Target, the regulatory subunit of cyclin-dependent kinases from Ascomycota: MATTAKNTAALVSSPPSRKNARSVRSLTDAERARLEEFAELIHYSPRYSDDSHEYRHVMLPKQMLKVIPKEYFDGDTGTLKILYEEEWRGLGITQSLGWEHYETHVPEPWILLFRRSK

Starting design, a 74-residue minibinder: MQKYEVEIENKKYILVFDVDKDITGFEPYPVSLYDMNGNLVKEREALIRVRDGEIFMFYPYGGGKVYYFRLKLQ

The two are predicted to dock like this:
């Protein structure tokens, strides 16, 4: 495969998958305390939309990845798993109701991709 | 106005947009998508970042499909 950057699209949002395979992993009090230091450094992109969904990116400071529980990462890829609402709220991400973490962005794994039905 | 020939699912299109070369975070920009016959296919606000001579764009095409483009800054 050629590695030179080209004008070919990579599909970000993919079909629904088997997301119900695991239980919510709640944070301990110690983990919450360590993560709280990063909350004000989390960056939220403006929203963008198509005809059916709104989208938003949430960008975590890279150092934050070092303190996120290992269970939130996919051991095969090293990127975050798709997180349940309790989980990403526990990281300190603050958004209104209805947003779902729907996809990982492999080129920049500190970026979480969120969408919400309109 | 910048124009880029792109390929989406094995078909060619033209993206048409302006972007400030100095932006460092993701910002929304109007982006038009044309087919190769010059017909407007879609107009969307895409999320764009410029970094290291490249344009990074999340294009919300429709139907829940979002495409990611990496384009060489002209």

The site includes a target sheet bearing Tyr55, His57 and His105's neighboring strand, the loops around Tyr48 and Glu108, and the target's N-terminal tail. All structures and outcomes here come from computer prediction, with none measured in the laboratory. Each variant makes changes to the best binder so far, called the parent.

## Variant 1

What does Y4K/R49A/F58Y/G64L do? Binder Tyr4 grazes target Asn7, Arg49 forms a salt bridge with target Glu108, Phe58 nestles among target Val12, Tyr48, His57, His105 and Leu113, and Gly64's backbone hydrogen-bonds to target Asp50.

Predicted affinity falls sharply. Lys4 and Ala49 make no lasting contact, Tyr58 hydrogen-bonds to target His105 but leaves Leu113, and Leu64 trades target Asp50 for new partners. The lost salt bridge may outweigh these gains, though no change is isolated.

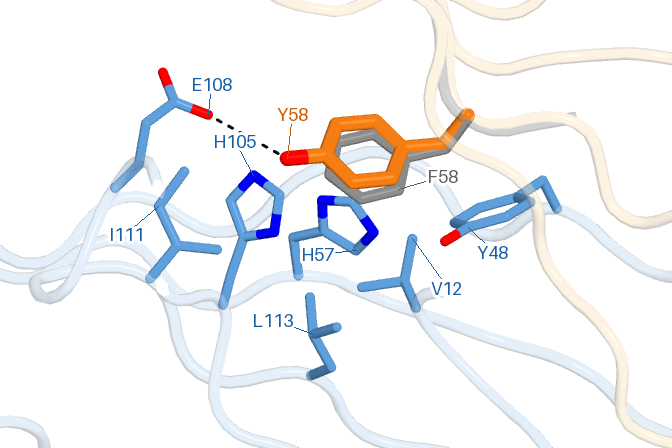
F58Y near target Tyr48, His57 and His105, with the old side chain gray, the new one orange and the target blue. In every panel, a dashed line is a polar contact in that particular model; the text counts only contacts that most of the models share.

## Variant 2

How does M1P/Y68W fare? Binder Met1 has no steady partner, while Tyr68 pairs its backbone with target Ala10 and rests on His105.

The pair is predicted to improve binding, and this becomes the parent. Trp68 keeps those contacts and reaches target Pro107, plausibly through its broader ring. Pro1 stays clear of the target, but an indirect contribution is possible.

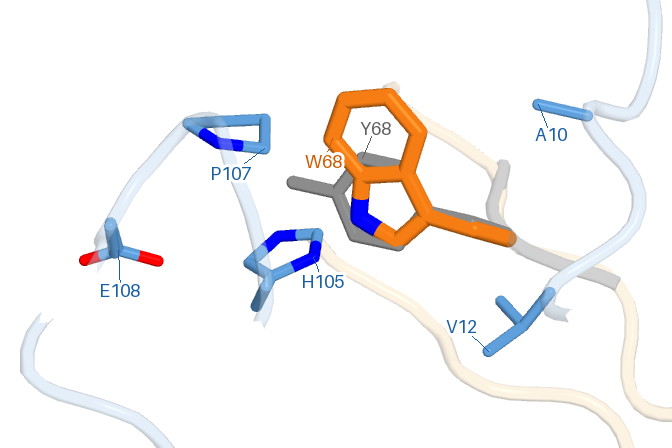
Y68W with target Ala10, His105 and Pro107.

## Variant 3

What happens with L47G/G63S? Binder Leu47 lies against target Tyr48 and His57, and Gly63 lies in the loop beside target Asp50 and Asp51.

Predicted affinity drops steeply, and the binder cannot be placed reliably. Glycine removes a hydrophobic contact and may loosen the strand, while serine may restrict the loop. Either could be responsible.

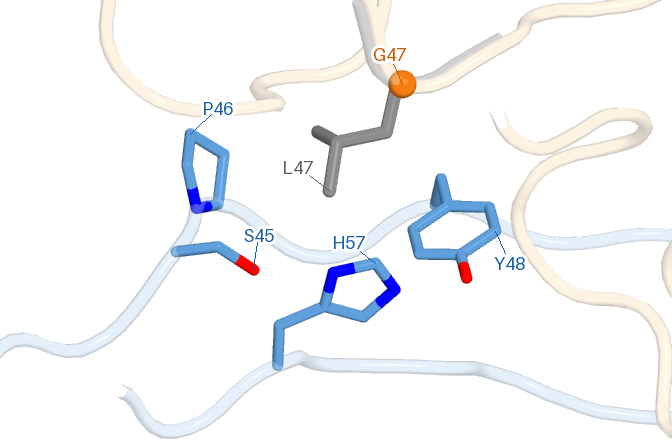
L47G laid onto the parent's pose, with target Tyr48 and His57.

## Variant 4

Does P28V/G53K/F69H make a difference? Binder Pro28 sits on target Pro46, Gly53 has no partner, and Phe69 covers target Ala9.

Predicted affinity holds about level, so the parent stays. Val28 keeps the contact with target Pro46, Lys53 remains free, and His69 only brushes target Thr8. Binder Phe26 and Leu47 pick up target Ile111 and Ser45, perhaps offsetting the lost packing.

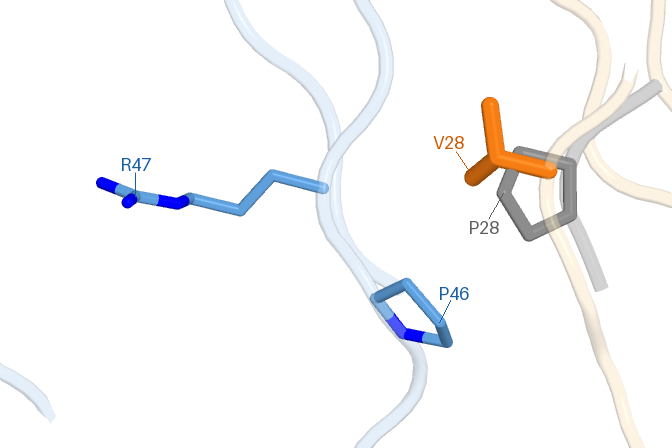
P28V beside target Pro46 and Arg47.

## Variant 5

What comes of E5Q/V66M? The backbone of binder Glu5 bonds to target Asn7. Val66 pairs its backbone with target Val12 and touches both Val12 and Tyr55.

This variant is predicted to impair binding. Gln5 keeps its bond and Met66 adds target Tyr48 and Ser13, but binder Glu7 loses its backbone pairing with target Asn7 and Ala9. The longer methionine may unsettle the tail.

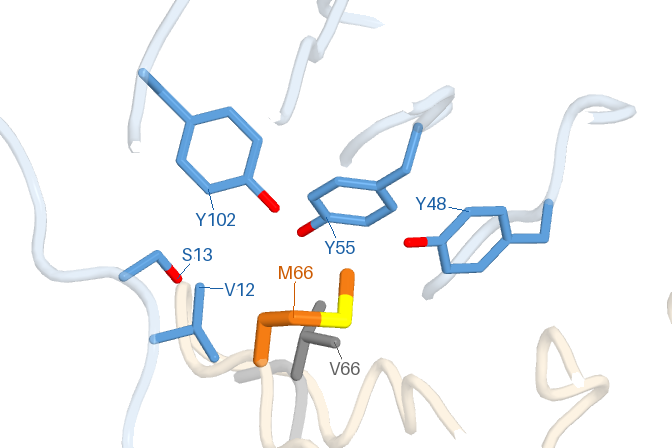
V66M among target Val12, Ser13, Tyr48 and Tyr55.

## Variant 6

How about Y4F/K65R/V66I? Binder Tyr4 skims target Asn7, Lys65 leans on target Leu11, and Val66 meets target Val12 and Tyr55.

Predicted affinity falls. All three new residues keep the old partners, while binder Arg44 stops resting on target Asp50. The contacts explain little, although a tight space at position 66 would fit both this result and the methionine one.

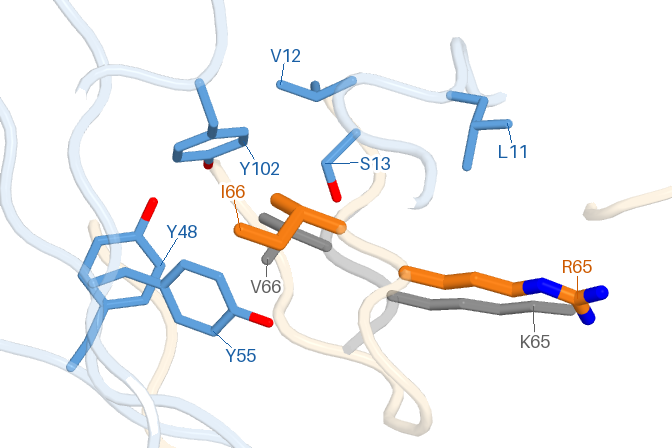
V66I and K65R near target Leu11, Val12 and Tyr55.

## Variant 7

Where does V6I/W68Y lead? Binder Val6 touches target Asn7, and Trp68 spans target His105 and Pro107.

Predicted affinity is essentially unchanged, and the parent is kept. Ile6 still touches target Asn7, Tyr68 gives up target Pro107, and binder Val66 gains a backbone bond to target Ser13. Since restoring tyrosine costs so little here, tryptophan cannot take sure credit for the earlier gain.

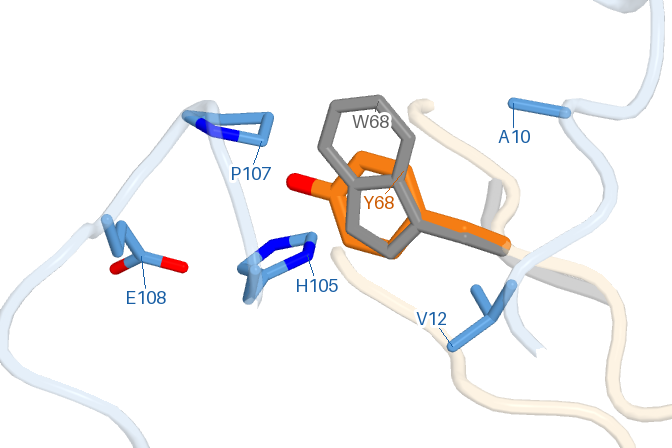
W68Y with target Ala10, His105 and Pro107.

## Variant 8

What is the effect of E5Y/F58V/G62D? Binder Glu5 bonds to target Asn7, Phe58 contacts target Val12, Tyr48, His57 and His105, and Gly62 lies at the edge of target Asp50 and Asp51.

The changes are predicted to impair binding severely. The binder shifts, Tyr5 only grazes target Thr3, and Val58 keeps just target Tyr48 and His57. Asp62 brings a negative charge close to target Asp51. Underfilling and repulsion probably both contribute.

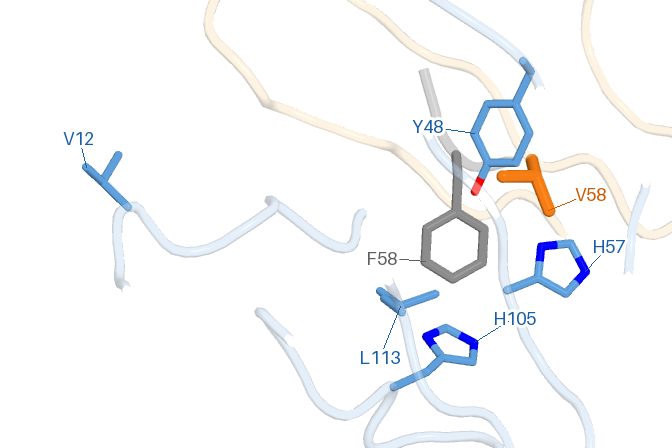
F58V among target Val12, Tyr48, His57 and His105.

## Variant 9

What follows from G62S/V66Y? Binder Gly62 brushes target Asp50 and Asp51, and Val66 sits between target Val12 and Tyr55.

Predicted affinity plunges, with no dependable bound arrangement. A tyrosine ring may be too bulky where even isoleucine accompanies a decline, although the loss of a flexible glycine could also matter.

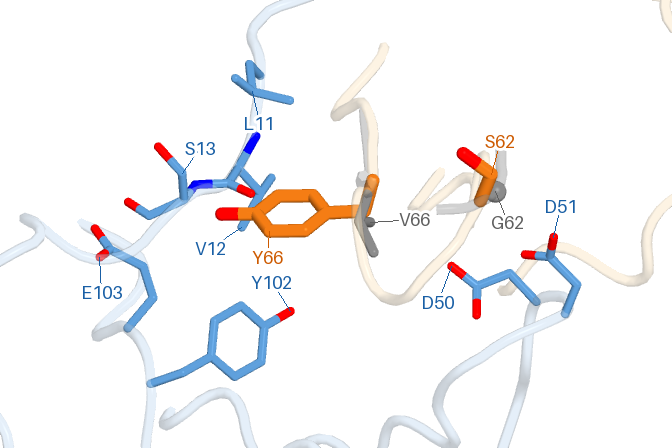
V66Y and G62S laid onto the parent's pose, near target Val12, Asp50 and Asp51.

## Variant 10

Does V6I/R51H alter anything? Binder Val6 rests on target Asn7, and Arg51 forms a salt bridge with target Glu108.

Predicted affinity hardly moves, leaving the parent in place. Ile6 keeps its contact, His51 loses the bridge, and binder Phe69 gains target Thr8. This bridge seems dispensable, possibly because binder Arg49 can serve the same glutamate.

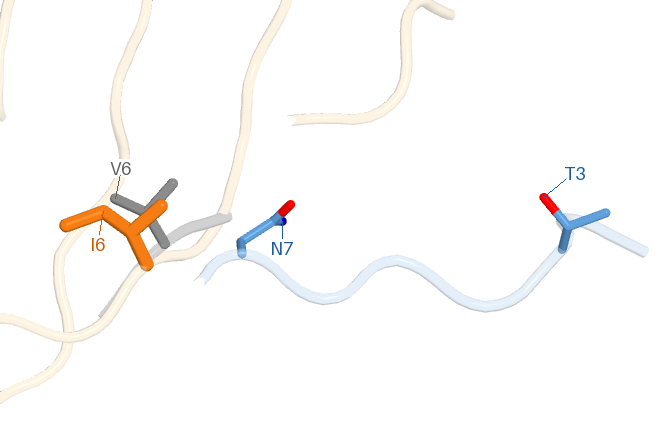
V6I near target Thr3 and Asn7.

## Variant 11

What does K12R/P28V/K72P bring? Binder Pro28 touches target Pro46, while neither lysine has a steady partner.

Predicted affinity rises, and all three changes carry forward. Val28 stays on target Pro46, Arg12 is free, and Pro72 grazes target Asn7. Binder Phe26 and Leu47 again gain target Ile111 and Ser45, suggesting that Val28 resettles this edge. Those contacts brought no net gain in variant 4, so they may not be the whole explanation.

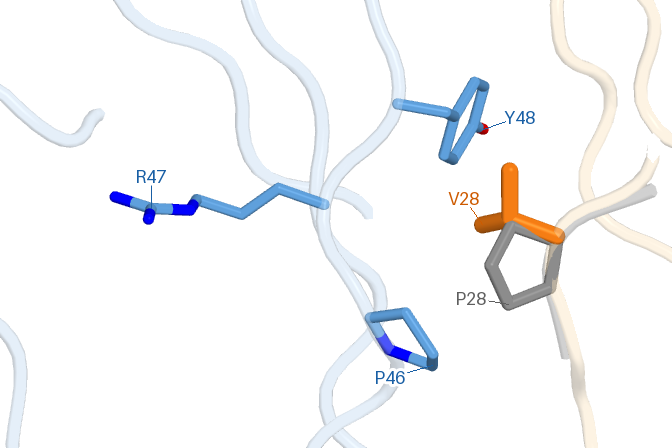
P28V with target Pro46, Arg47 and Tyr48.

## Variant 12

How does E27S/E45T/G62N/Y67F turn out? Binder Glu27, Glu45 and Gly62 lightly touch the target loop from Pro46 to Asp51, and Tyr67 lies on target Ala9 and Leu11.

The set is predicted to impair binding. Every new residue keeps the same partners, so the contacts offer no explanation. Reduced loop flexibility without Gly62 is one possibility.

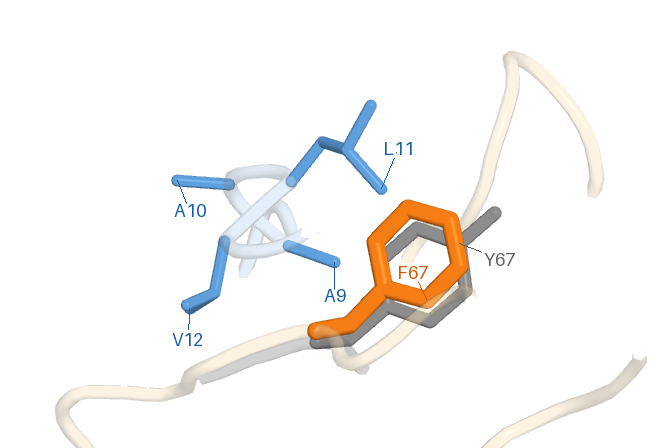
Y67F beside target Ala9 and Leu11.

## Variant 13

What happens under V28W/E45L/F58N/Y67H? Binder Val28 touches target Pro46, Glu45 skims target Tyr48 and Ser49, Phe58 sits among target Val12, Tyr48, His57 and His105, and Tyr67 covers target Ala9 and Leu11.

Predicted affinity falls a long way, and no trustworthy placement emerges. A small polar asparagine likely fills the aromatic hollow poorly, and Trp28 may crowd the edge.

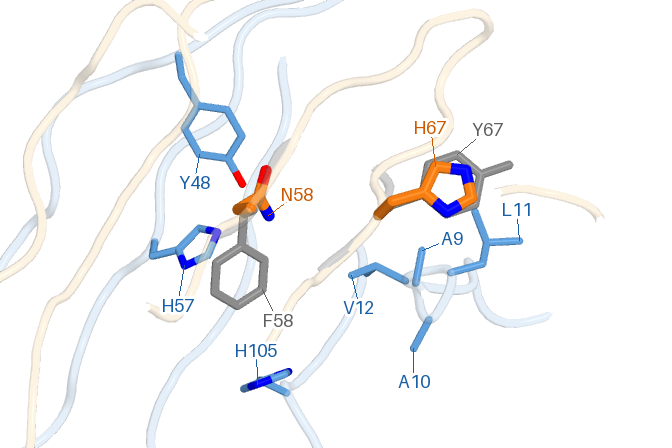
F58N and Y67H laid onto the parent's pose, with target Leu11, Tyr48, His57 and His105.

## Variant 14

And F58N/G62A/F69L? Binder Phe58 occupies the hollow by target Val12, Tyr48, His57 and His105, Gly62 borders target Asp50 and Asp51, and Phe69 rests on target Ala9.

This combination is predicted to impair binding greatly. Asn58 loses target Val12 and His105, Ala62 keeps its faint contacts, and Leu69 only brushes the tail. Losing two rings probably leaves the sheet and tail less well covered.

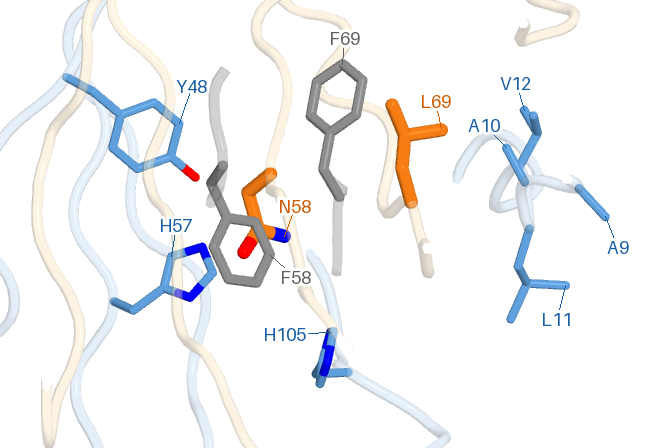
F58N and F69L near target Ala9, Tyr48, His57 and His105.

## Variant 15

What does Q2E/I23N/F56N/Y67H do? Binder Gln2, Ile23 and Phe56 have no steady partners, and Tyr67 contacts target Ala9 and Leu11.

Predicted affinity rises, making this the parent. His67 keeps only target Ala9, and the other three stay unengaged. Binder residues 5 to 7 lose contacts with target Asn7 as the tail realigns. Meanwhile, the backbones of binder Gly64 and Lys65 bond to target Arg115 and Tyr55, and Val66 reaches target Tyr48. Closer seating of this loop may explain the gain, though no single change can claim it.

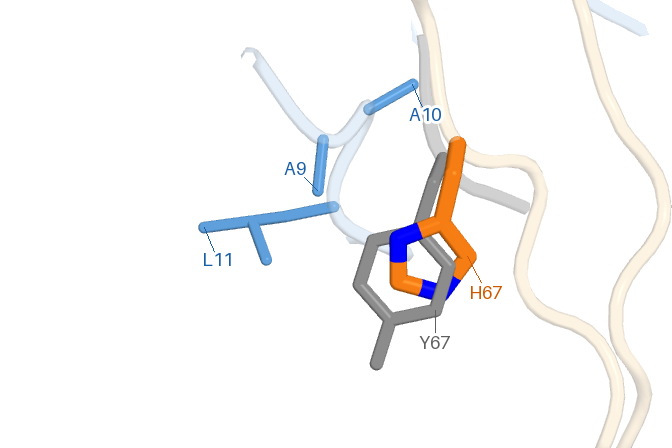
Y67H alongside target Ala9, Ala10 and Leu11.

## Variant 16

How does L47F/F58Y/G63E fare? Binder Leu47 contacts target Ser45, Pro46, Tyr48 and His57, Phe58 meets target Tyr48, His57 and His105, and Gly63 skims target Asp50 and Ser52.

A large fall in predicted affinity follows. Phe47 loses target Pro46, and Tyr58 again bonds to target His105 but leaves Tyr48. Glu63 keeps only light contacts, beside an acidic target loop. The new hydrogen bond apparently cannot offset poorer fit or unfavorable charge.

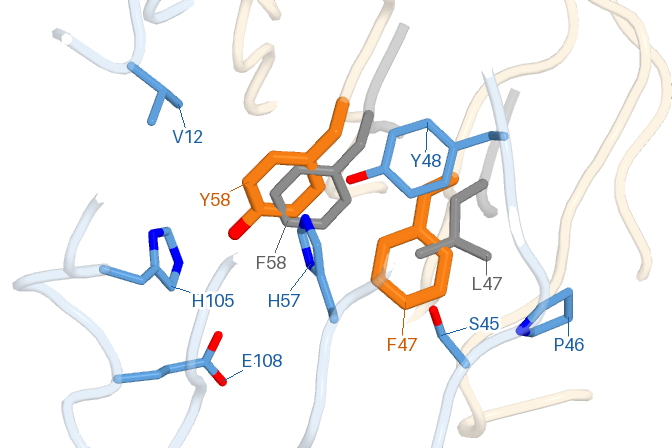
L47F and F58Y with target Pro46, Tyr48, His57 and His105.

## Variant 17

What about K3R/Y4H? Binder Lys3 pairs its backbone with target Thr3, and Tyr4 rests on that same residue.

Predicted affinity stays about the same, and the parent remains. Neither new residue holds a steady contact, which suggests that the tip of the tail contributes little.

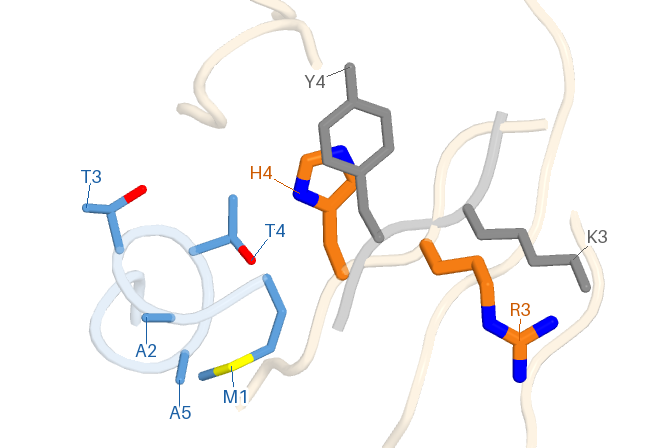
Y4H and K3R near target Ala2, Thr3 and Thr4.

## Variant 18

What results from G64Y/W68Q? The backbone of binder Gly64 bonds to target Asp50 and Arg115. Trp68 pairs its backbone with target Thr8 and lies against Thr8, His105 and Pro107.

The pair is predicted to impair binding heavily. Tyr64 keeps only target Arg115, and Gln68 only target His105, now with a hydrogen bond. The binder shifts, and its Lys65 and Val66 lose their bond to target Tyr55 and contact with Tyr48, respectively. Bulk in the loop and the missing ring are both plausible causes.

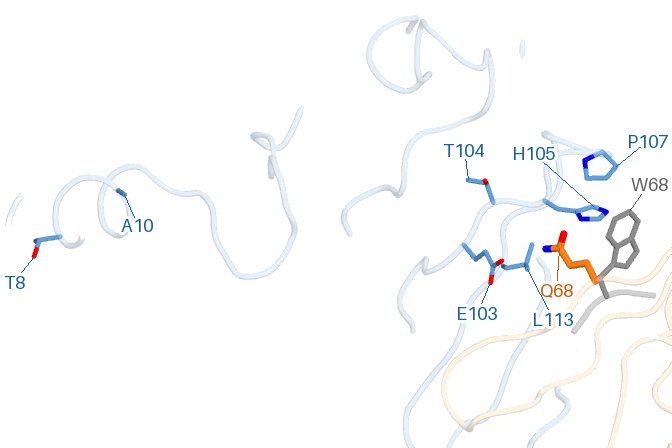
W68Q near target Thr8, His105 and Pro107.

## The design and its target

Variant 15 is the best overall, with a confidently modelled interface and predicted affinity far above the starting design's. It carries M1P/Q2E/K12R/I23N/P28V/F56N/Y67H/Y68W/K72P.

Final sequence: PEKYEVEIENKRYILVFDVDKDNTGFEVYPVSLYDMNGNLVKEREALIRVRDGEINMFYPYGGGKVHWFRLPLQ

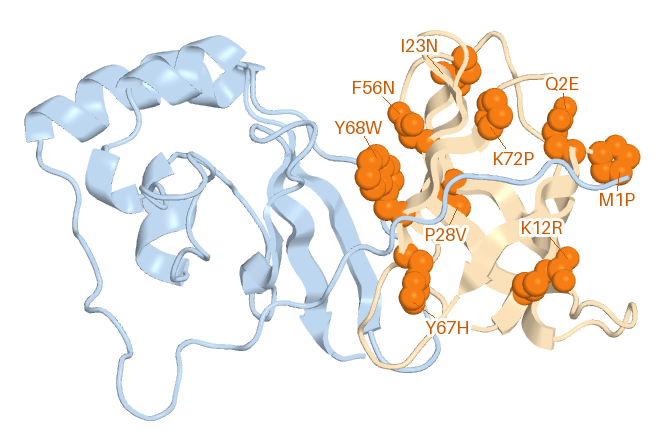
The final complex, with the target pale blue, the binder pale orange and the side chains that differ from the start as orange spheres.

The predictions favor a hydrophobic center, with binder Phe58 and Leu47 against target Tyr48 and His57, and Phe58 also reaching His105. They favor compact valine at binder position 66 beside target Tyr55, and an aromatic ring at 68, either tryptophan or tyrosine, on target His105. Binder Phe26 and Val28 cover the edge at target Ile111 and Pro46.

Around this center, the favored design keeps Arg44 and Arg49 opposite target Asp51 and Glu108, glycines at 62 to 64, and backbone pairing with the target's tail. Binder positions 3, 4, 6 and 51 appear more tolerant.

The predictions argue against smaller or more polar residues at 58, larger ones at 66, glycine or phenylalanine at 47, and added side chains in the glycine loop, especially acidic ones. Since these changes always come in combinations, each warning is an inference from the overall pattern.